The target was General stress protein 26 from Chitinophagaceae.

Target sequence: MEKNLHSAEAVAKYKSLVSAIGTCMFTTSGESGHHASRPMAIVDVDDDANTWFFTSLNSEKIKDIRNDQDVAMIFAHPGKEIYVDVKGRAAIITDRATMESKWNPIVKVWFPEGVDSPDICLLKVKTDEAHYWDSDSSKMMQAFKMLASVVTGQNLVKGVHGDLNL

Starting minibinder: HKSSSDRKKDIMQKLQAAQAIIDVPKYVLPDDDSDDGVKKVKKEAKKILDKYGYDESFLEDLF

Predicted structure:
Amino acid sequence: MEKNLHSAEAVAKYKSLVSAIGTCMFTTSGESGHHASRPMAIVDVDDDANTWFFTSLNSEKIKDIRNDQDVAMIFAHPGKEIYVDVKGRAAIITDRATMESKWNPIVKVWFPEGVDSPDICLLKVKTDEAHYWDSDSSKMMQAFKMLASVVTGQNLVKGVHGDLNL
Amino acid sequence: HKSSSDRKKDIMQKLQAAQAIIDVPKYVLPDDDSDDGVKKVKKEAKKILDKYGYDESFLEDLF
Repeated sequence: MEKNLHSAEAVAKYKSLVSAIGTCMFTTSGESGHHASRPMAIVDVDDDANTWFFTSLNSEKIKDIRNDQDVAMIFAHPGKEIYVDVKGRAAIITDRATMESKWNPIVKVWFPEGVDSPDICLLKVKTDEAHYWDSDSSKMMQAFKMLASVVTGQNLVKGVHGDLNL
Repeated sequence: HKSSSDRKKDIMQKLQAAQAIIDVPKYVLPDDDSDDGVKKVKKEAKKILDKYGYDESFLEDLF
């Protein structure tokens, strides 16, 4: 039962912070332990704390994700000292109905044929663990450490600030 | 190379540029879905890249 230290409040806070920031450094793992990071813009954050992106099937990030679905996202608010550090697992979604449900006209700039674009896909990142810093309340950051992996440990906490470069 | 403070500033600058670029379609595109609207958004994005000192490879990763 067990991992319900996080609550509807924690999910609502995650959605609020991540949506307010809107962009992250998205880190993927390639073969031989190679890591790559790039800025990416979200299209949605859902009520299960999944974070959604449109991207290209031809991108290096997709090649990496097919090899290793473990990803990291760092959201940093440009005007406030608010940060969210996320560990998750990415799934590649090409189902047309799902892509239509997440469609945003802004995406048309990058995918002119819409959901009919031959290389368009969604990335769905399921959150395994998230930690955040909020300059308005450091105690809120402690409360939200209860995310999915709190009981498992110190390895993830010690990596929160950690450098993801190789 | 750089201190951890300098690396934090570099990351924040990249995220600021990314945010500015993704916001362009919000004030350009809703009034103009045509090829001209797409060109205007891309032109504005290039101005933002120039302001931050990045090249077009920045855009290729953003989506």

All structures and outcomes here were computed from models of the binding interface, and none was measured.

Round 1 made three swaps in the binder: Leu15→Glu, Gln19→Asp and Leu59→Val. In helix 1, Leu15 had rested on the target's Cys24 and Met25, and Gln19 had grazed target Ile21 and Thr23. Leu59, in helix 3, had lain against target Trp110. Taken together, the swaps appeared to disfavor binding in the prediction, and they were dropped. The variant could not be placed reliably on the target. A charge in place of a packed leucine was a plausible cause, though no swap was isolated.

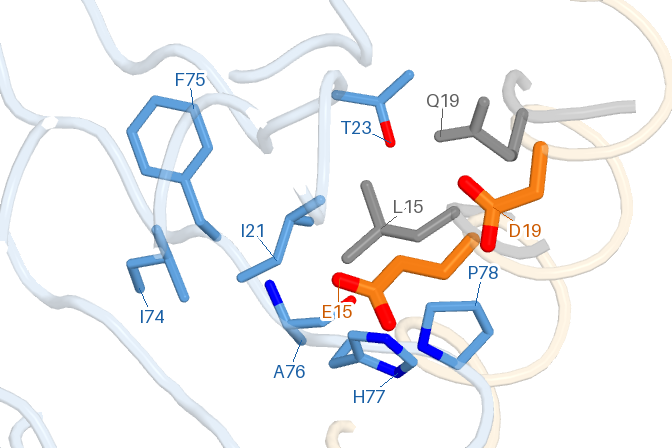
Leu15→Glu and Gln19→Asp laid onto the earlier pose near target Ile21, Thr23 and Ala76, with old side chains gray, new ones orange and target residues blue. These views use one predicted model apiece and draw its polar contacts as dashes; only those that persist from model to model count as bonds in the text.

Round 2 tried Phe63→Lys at the binder's C-terminus, where the ring had leaned on target Trp110. What it produced was weaker predicted binding, so the starting design stayed. No dependable bound structure emerged. The tryptophan probably needed a nonpolar partner, a role lysine filled poorly.

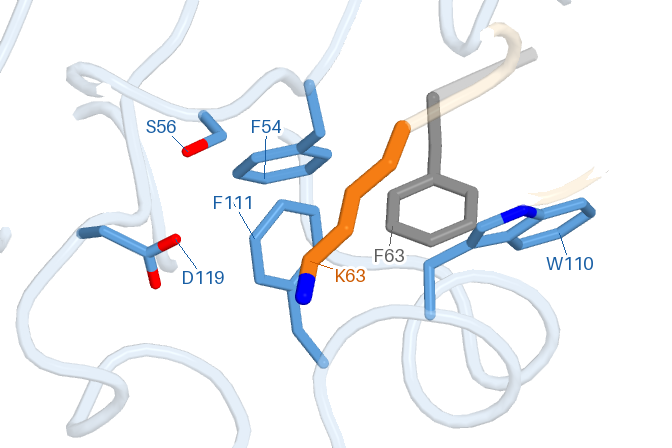
Phe63→Lys with target Phe54, Trp110 and Phe111.

Round 3 combined Leu15→Asn and Gln16→Phe in helix 1 with Val41→Leu in helix 2. Leu15 had touched target Cys24 and Met25, Gln16 target Pro78, and Val41 target Val109. The variant showed a loss of predicted affinity and was discarded. Its position on the target was uncertain. As in round 1, a polar residue had replaced Leu15, which suggested, without proving, that this position needed to be hydrophobic.

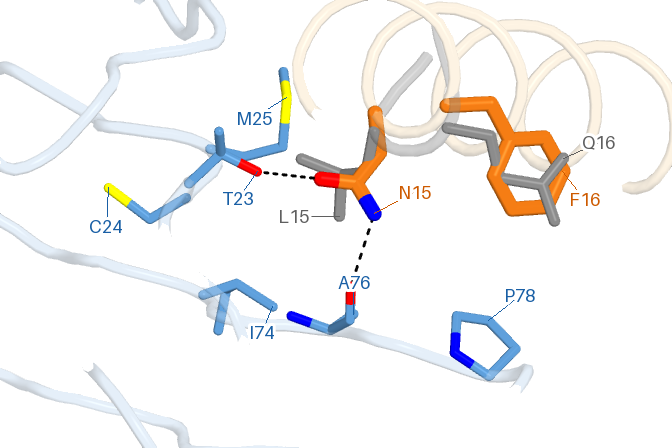
Leu15→Asn and Gln16→Phe with target Cys24, Met25 and Pro78.

Round 4 made the single swap Pro25→Ala in helix 1, where the proline had sat against target Ile106. Set against the best design so far, the variant was predicted to bind far more tightly, and it was carried forward. Ala25 still met Ile106, but the surrounding contacts shifted. Binder Ile22 moved from target Thr23 to Ile106, binder Gln19 formed a hydrogen bond to Thr23, and binder Leu29 reached target Pro105, while binder Leu62 left target Met40. Proline lacks the backbone amide hydrogen that a regular helix uses, so alanine probably let the helix settle against the target without adding bulk.

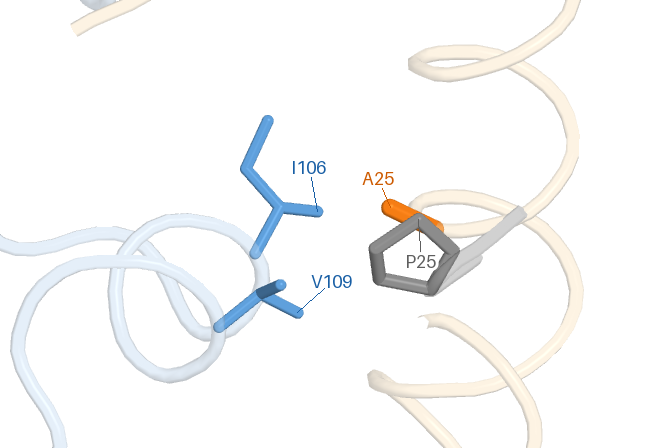
Pro25→Ala with target Ile106 and Val109.

Round 5 paired Lys8→Val with Phe63→Met. Lys8, in helix 1, had made no lasting contact. Phe63 by now lay among the target's Ala41, Val43, Phe54, Ile106, Val107 and Trp110, with a backbone hydrogen bond to target Thr55. What followed was an enhancement of modelled binding, and both swaps were kept. Val8 had no steady partner either. Met63 gave up Ala41 and Val43, retained the rest and added a backbone hydrogen bond to target Lys61. Binder Ile22 gained target Trp110, and binder Val38 lost target Val109. Flexible, nonpolar methionine may have fitted the pocket more easily than a rigid ring, but the credit could not be divided between the swaps.

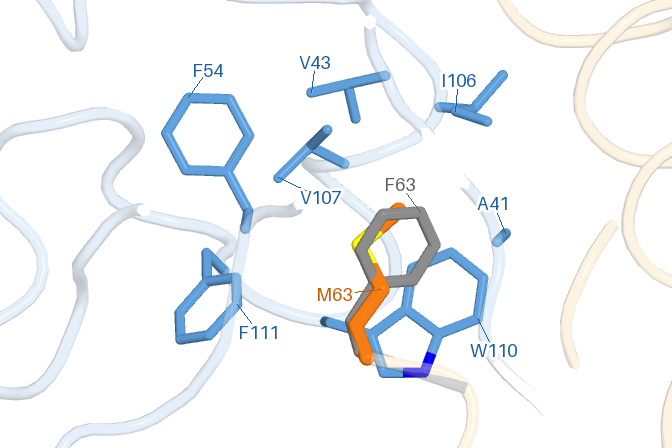
Phe63→Met with target Phe54, Ile106, Val107 and Trp110.

Round 6 tested Ile22→Asn in helix 1, where isoleucine had bridged the target's Ala41, Ile106 and Trp110. Taken on its own, the swap appeared to disfavor binding strongly in the model, and it was rejected. Asn22 touched target Thr23 instead. Binder Met63 lost target Ile106, although binder Gln19 gained a hydrogen bond to the backbone of target Ile21. A small polar amide probably could not hold this hydrophobic cluster together.

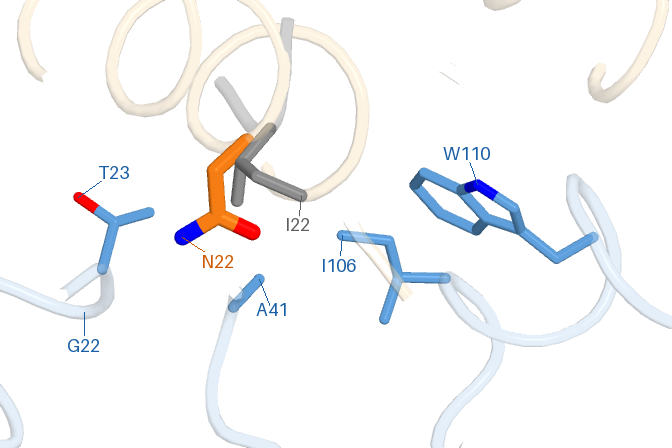
Ile22→Asn with target Thr23, Ala41, Ile106 and Trp110.

Round 7 enlarged two helix 1 residues through Ala18→Leu and Ala25→Ile. The alanines had touched target Thr23 and Ile106, respectively. The pair produced much weaker predicted binding and was dropped. With no trustworthy placement, the new contacts were unknown. One or both positions may have lain too close to the target for a larger side chain.

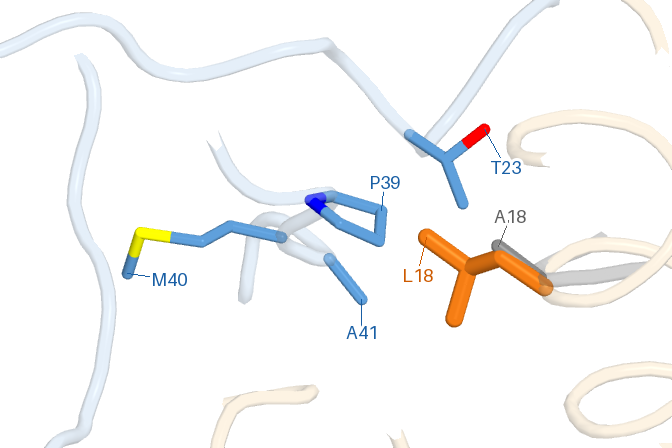
Ala18→Leu with target Thr23, Pro39, Met40 and Ala41.

Round 8 reversed a charge in helix 2 with Lys40→Glu, at a position with no stable target contact. Predicted affinity came out roughly at parity, and Lys40 stayed. Glu40 did not engage the target either, which probably explained why the charge mattered so little.

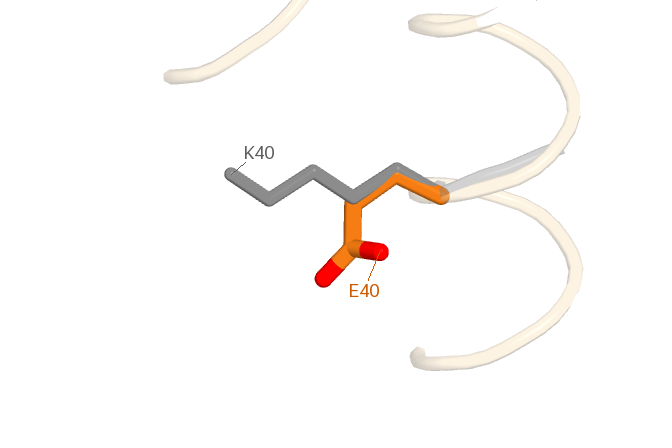
Lys40→Glu, with no target residue close enough to draw.

Round 9 introduced Gln13→Arg in helix 1, where glutamine had found no regular partner on the target. The variant and the best design so far were predicted to bind about equally, and the swap was not adopted. Arg13 likewise found no partner, suggesting that even a long side chain here remained outside the interface.

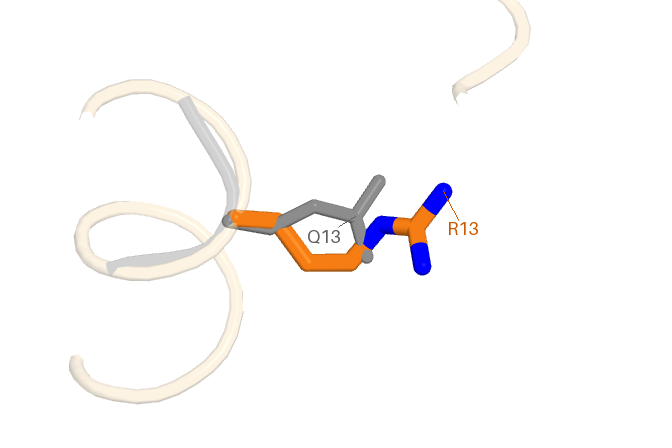
Gln13→Arg, with no target residue within drawing range.

Round 10 changed the binder by Lys26→Ala, Phe58→Leu and Met63→Ser. Lys26 in helix 1 had brushed target Ile106, Phe58 in helix 3 had rested on target Pro39, and Met63 had nestled among target Phe54, Ile106, Val107 and Trp110. A large impairment of computed binding followed, and none was kept. Ala26 and Leu58 preserved their predecessors' contacts. Ser63 held the backbone hydrogen bonds to target Thr55 and Lys61 but packed only against Trp110. Binder Ala18 also lost target Thr23, and binder Ile22 lost target Trp110. The vacated pocket was the likeliest cause, implying that the hydrogen bonds could not substitute for nonpolar bulk.

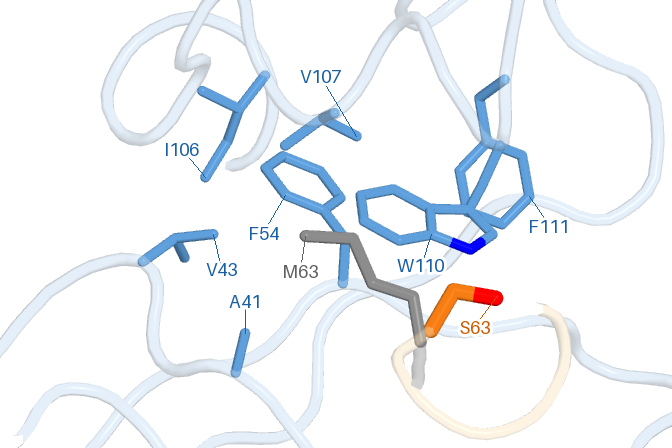
Met63→Ser with target Phe54, Ile106, Val107 and Trp110.

Round 11 joined Leu15→Val to Asp35→Asn. Leu15 had covered the target's Cys24, Met25 and Ala76, while Asp35 in helix 2 had only skimmed target Lys108. Together the swaps appeared to disfavor modelled binding, and they were set aside. Val15 reached Met25 alone, and binder Ile11 lost its own contact with that residue. Asn35 skimmed Lys108 as before. Position 15 therefore seemed to need leucine's reach as well as its hydrophobicity.

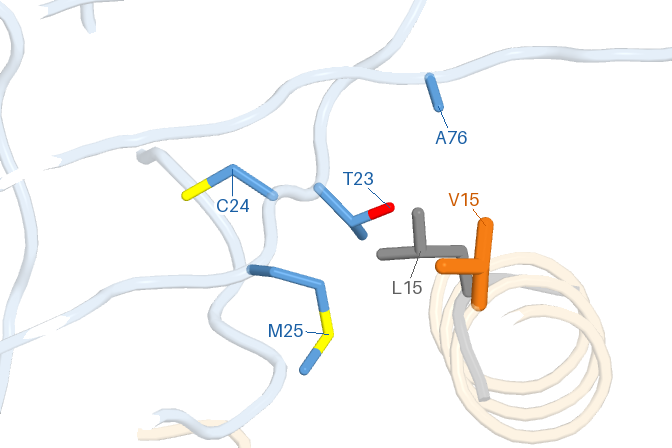
Leu15→Val with target Cys24, Met25 and Ala76.

Round 12 made Ile22→Thr along with Asp33→Asn and Ser34→Asp in the loop after helix 1. Ile22 had packed against target Ala41, Ile106 and Trp110. Asp33 had made a backbone hydrogen bond to target Lys108, which Ser34 had lightly touched. The result was weaker predicted binding, and the swaps were discarded. Thr22 only grazed target Thr23 and Ala41, and both loop residues let go of Lys108. The loss at position 22 echoed round 6, though the disengaged loop could also have contributed.

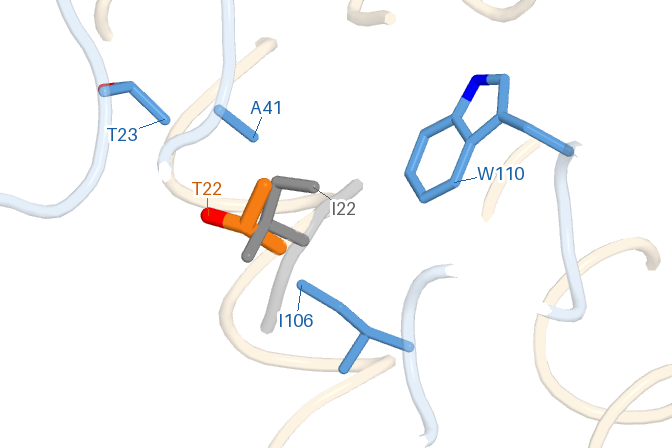
Ile22→Thr with target Thr23, Ala41, Ile106 and Trp110.

Round 13 combined Leu29→Tyr in helix 1 with Glu60→Lys and Leu62→Lys in helix 3. Leu29 had lain on target Pro105 and Ile106, and Glu60 had just reached target Trp110. Leu62 had contacted target Pro39 and Trp110, its backbone hydrogen-bonded to that of target Ala41. The variant showed a large loss of predicted affinity and was rejected. The model gave no reliable complex. A charge at the packed position 62 was a reasonable suspect, but the bulkier tyrosine or the charge reversal at 60 might also have hurt.

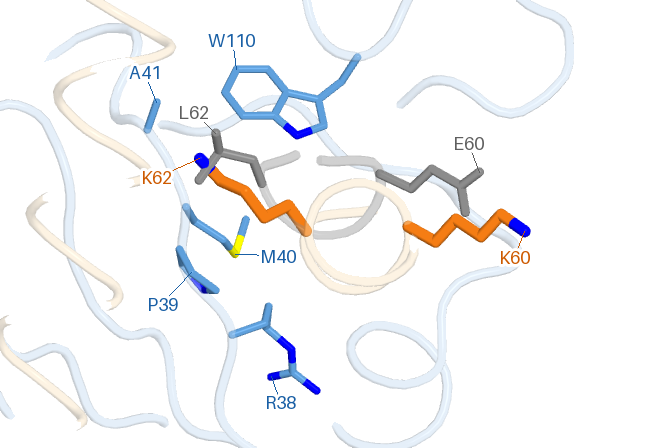
Leu62→Lys and Glu60→Lys with target Arg38, Pro39, Ala41 and Trp110.

Round 14 made Ser4→Glu, Arg7→Glu and Asp31→Lys, all at helix 1 positions without steady target contacts. Compared with the best design so far, the variant was predicted to bind more tightly, and all three were carried forward. Glu4 packed against target Ala148, Glu7 brushed target Thr152, and Lys31 remained unengaged. Binder Val8 gained target Phe144, while binder Ala18 lost target Thr23. The start of the helix seemed to have settled onto this target helix, perhaps because glutamates tend to stabilize a helix's N-terminal end. No salt bridge to the target appeared, and no single swap could be credited.

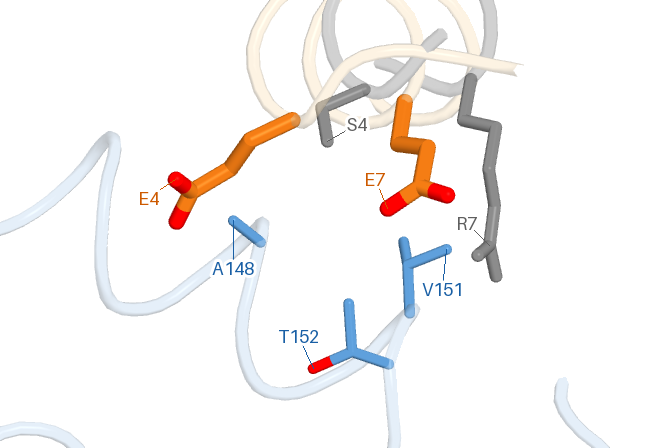
Ser4→Glu and Arg7→Glu with target Ala148, Val151 and Thr152.

Round 15 changed the binder by Asp33→Pro, Lys43→Arg and Phe58→Val. Asp33 had made the loop's backbone hydrogen bond to target Lys108, Lys43 in helix 2 had lacked a steady partner, and Phe58 had rested on target Pro39. Little net effect on predicted binding followed, and the swaps were not kept. Pro33 preserved the hydrogen bond, which apparently did not require aspartate, and Arg43 remained unengaged. Val58 only grazed Pro39, while binder Leu62 gained target Met40, so small changes may have cancelled out.

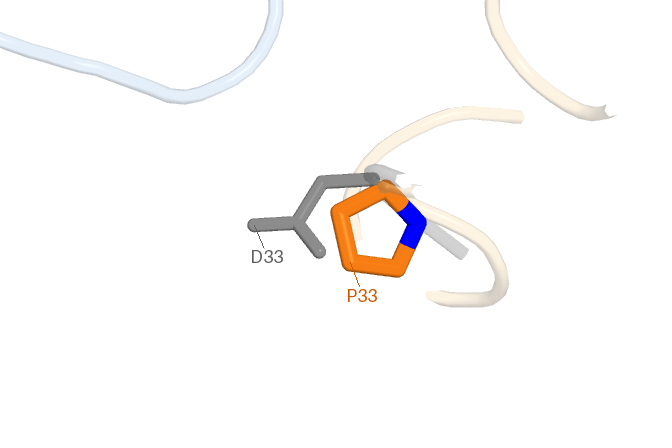
Asp33→Pro, with no target residue near enough to be drawn.

Round 16 tried Pro30→Phe near the end of helix 1, where proline had lightly touched target Pro105. Taken on its own, the swap appeared about neutral for predicted binding, and Pro30 stayed. Phe30 packed against Pro105, and binder Met12 gained target Pro78. The contacts did not explain why this extra packing brought no benefit.

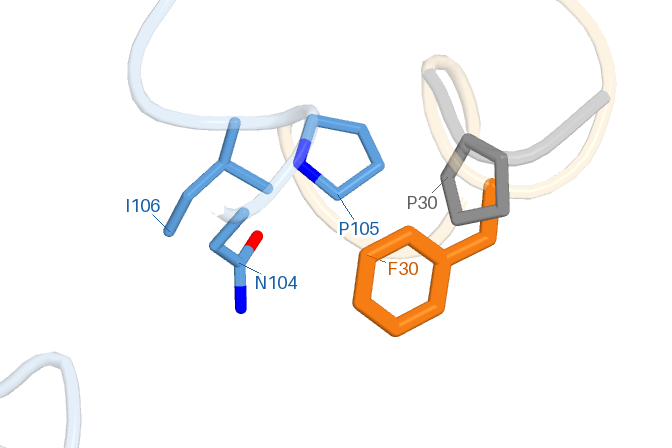
Pro30→Phe with target Asn104, Pro105 and Ile106.

The best design overall came from round 14 and carried Ser4→Glu, Arg7→Glu, Lys8→Val, Pro25→Ala, Asp31→Lys and Phe63→Met. It was predicted to bind far better than the starting design, with a confidently modelled interface.

Final minibinder: HKSESDEVKDIMQKLQAAQAIIDVAKYVLPKDDSDDGVKKVKKEAKKILDKYGYDESFLEDLM

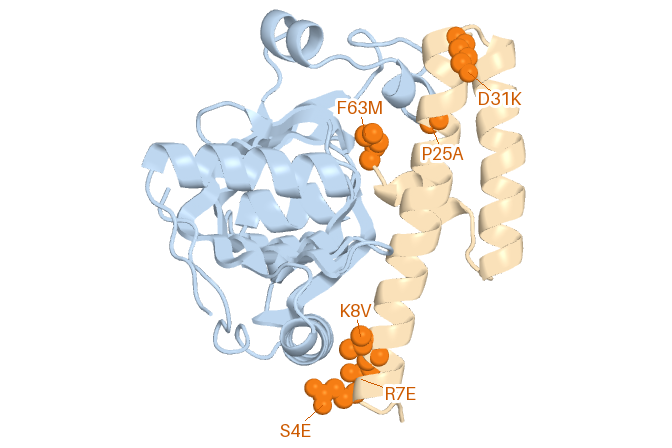
The final complex, with the target pale blue, the binder pale orange and side chains that differ from the start as orange spheres.

The predictions favored a binder with a long, mostly hydrophobic face on helix 1. They preferred leucine at 15 against target Cys24 and Met25, isoleucine at 22 against target Ala41, Ile106 and Trp110, and a small, helix-friendly alanine at 25 against Ile106. Binder Gln19 supplied a hydrogen bond to target Thr23, and binder Leu29 covered target Pro105 and Ile106. Near the N-terminus, the binder's Glu4, Ser5, Val8, Ile11 and Met12 met the target helix bearing Phe144, Leu147, Ala148 and Val151. At the other end, the favored arrangement put binder Leu59 and Leu62 around target Trp110 and a sizeable nonpolar residue such as methionine at 63, supported by backbone hydrogen bonds to target Ala41, Thr55, Lys61 and Trp110.

The predictions disfavored variants with shorter or polar residues at binder positions 15 and 22, proline at 25, and lysine or serine at 63. Added bulk at 18 and 25 and a charge at 62 also looked risky, although these, like the swaps at 15 and serine at 63, were tested only alongside others. Changing the charge at binder positions 13 and 40, outside the interface, made little predicted difference.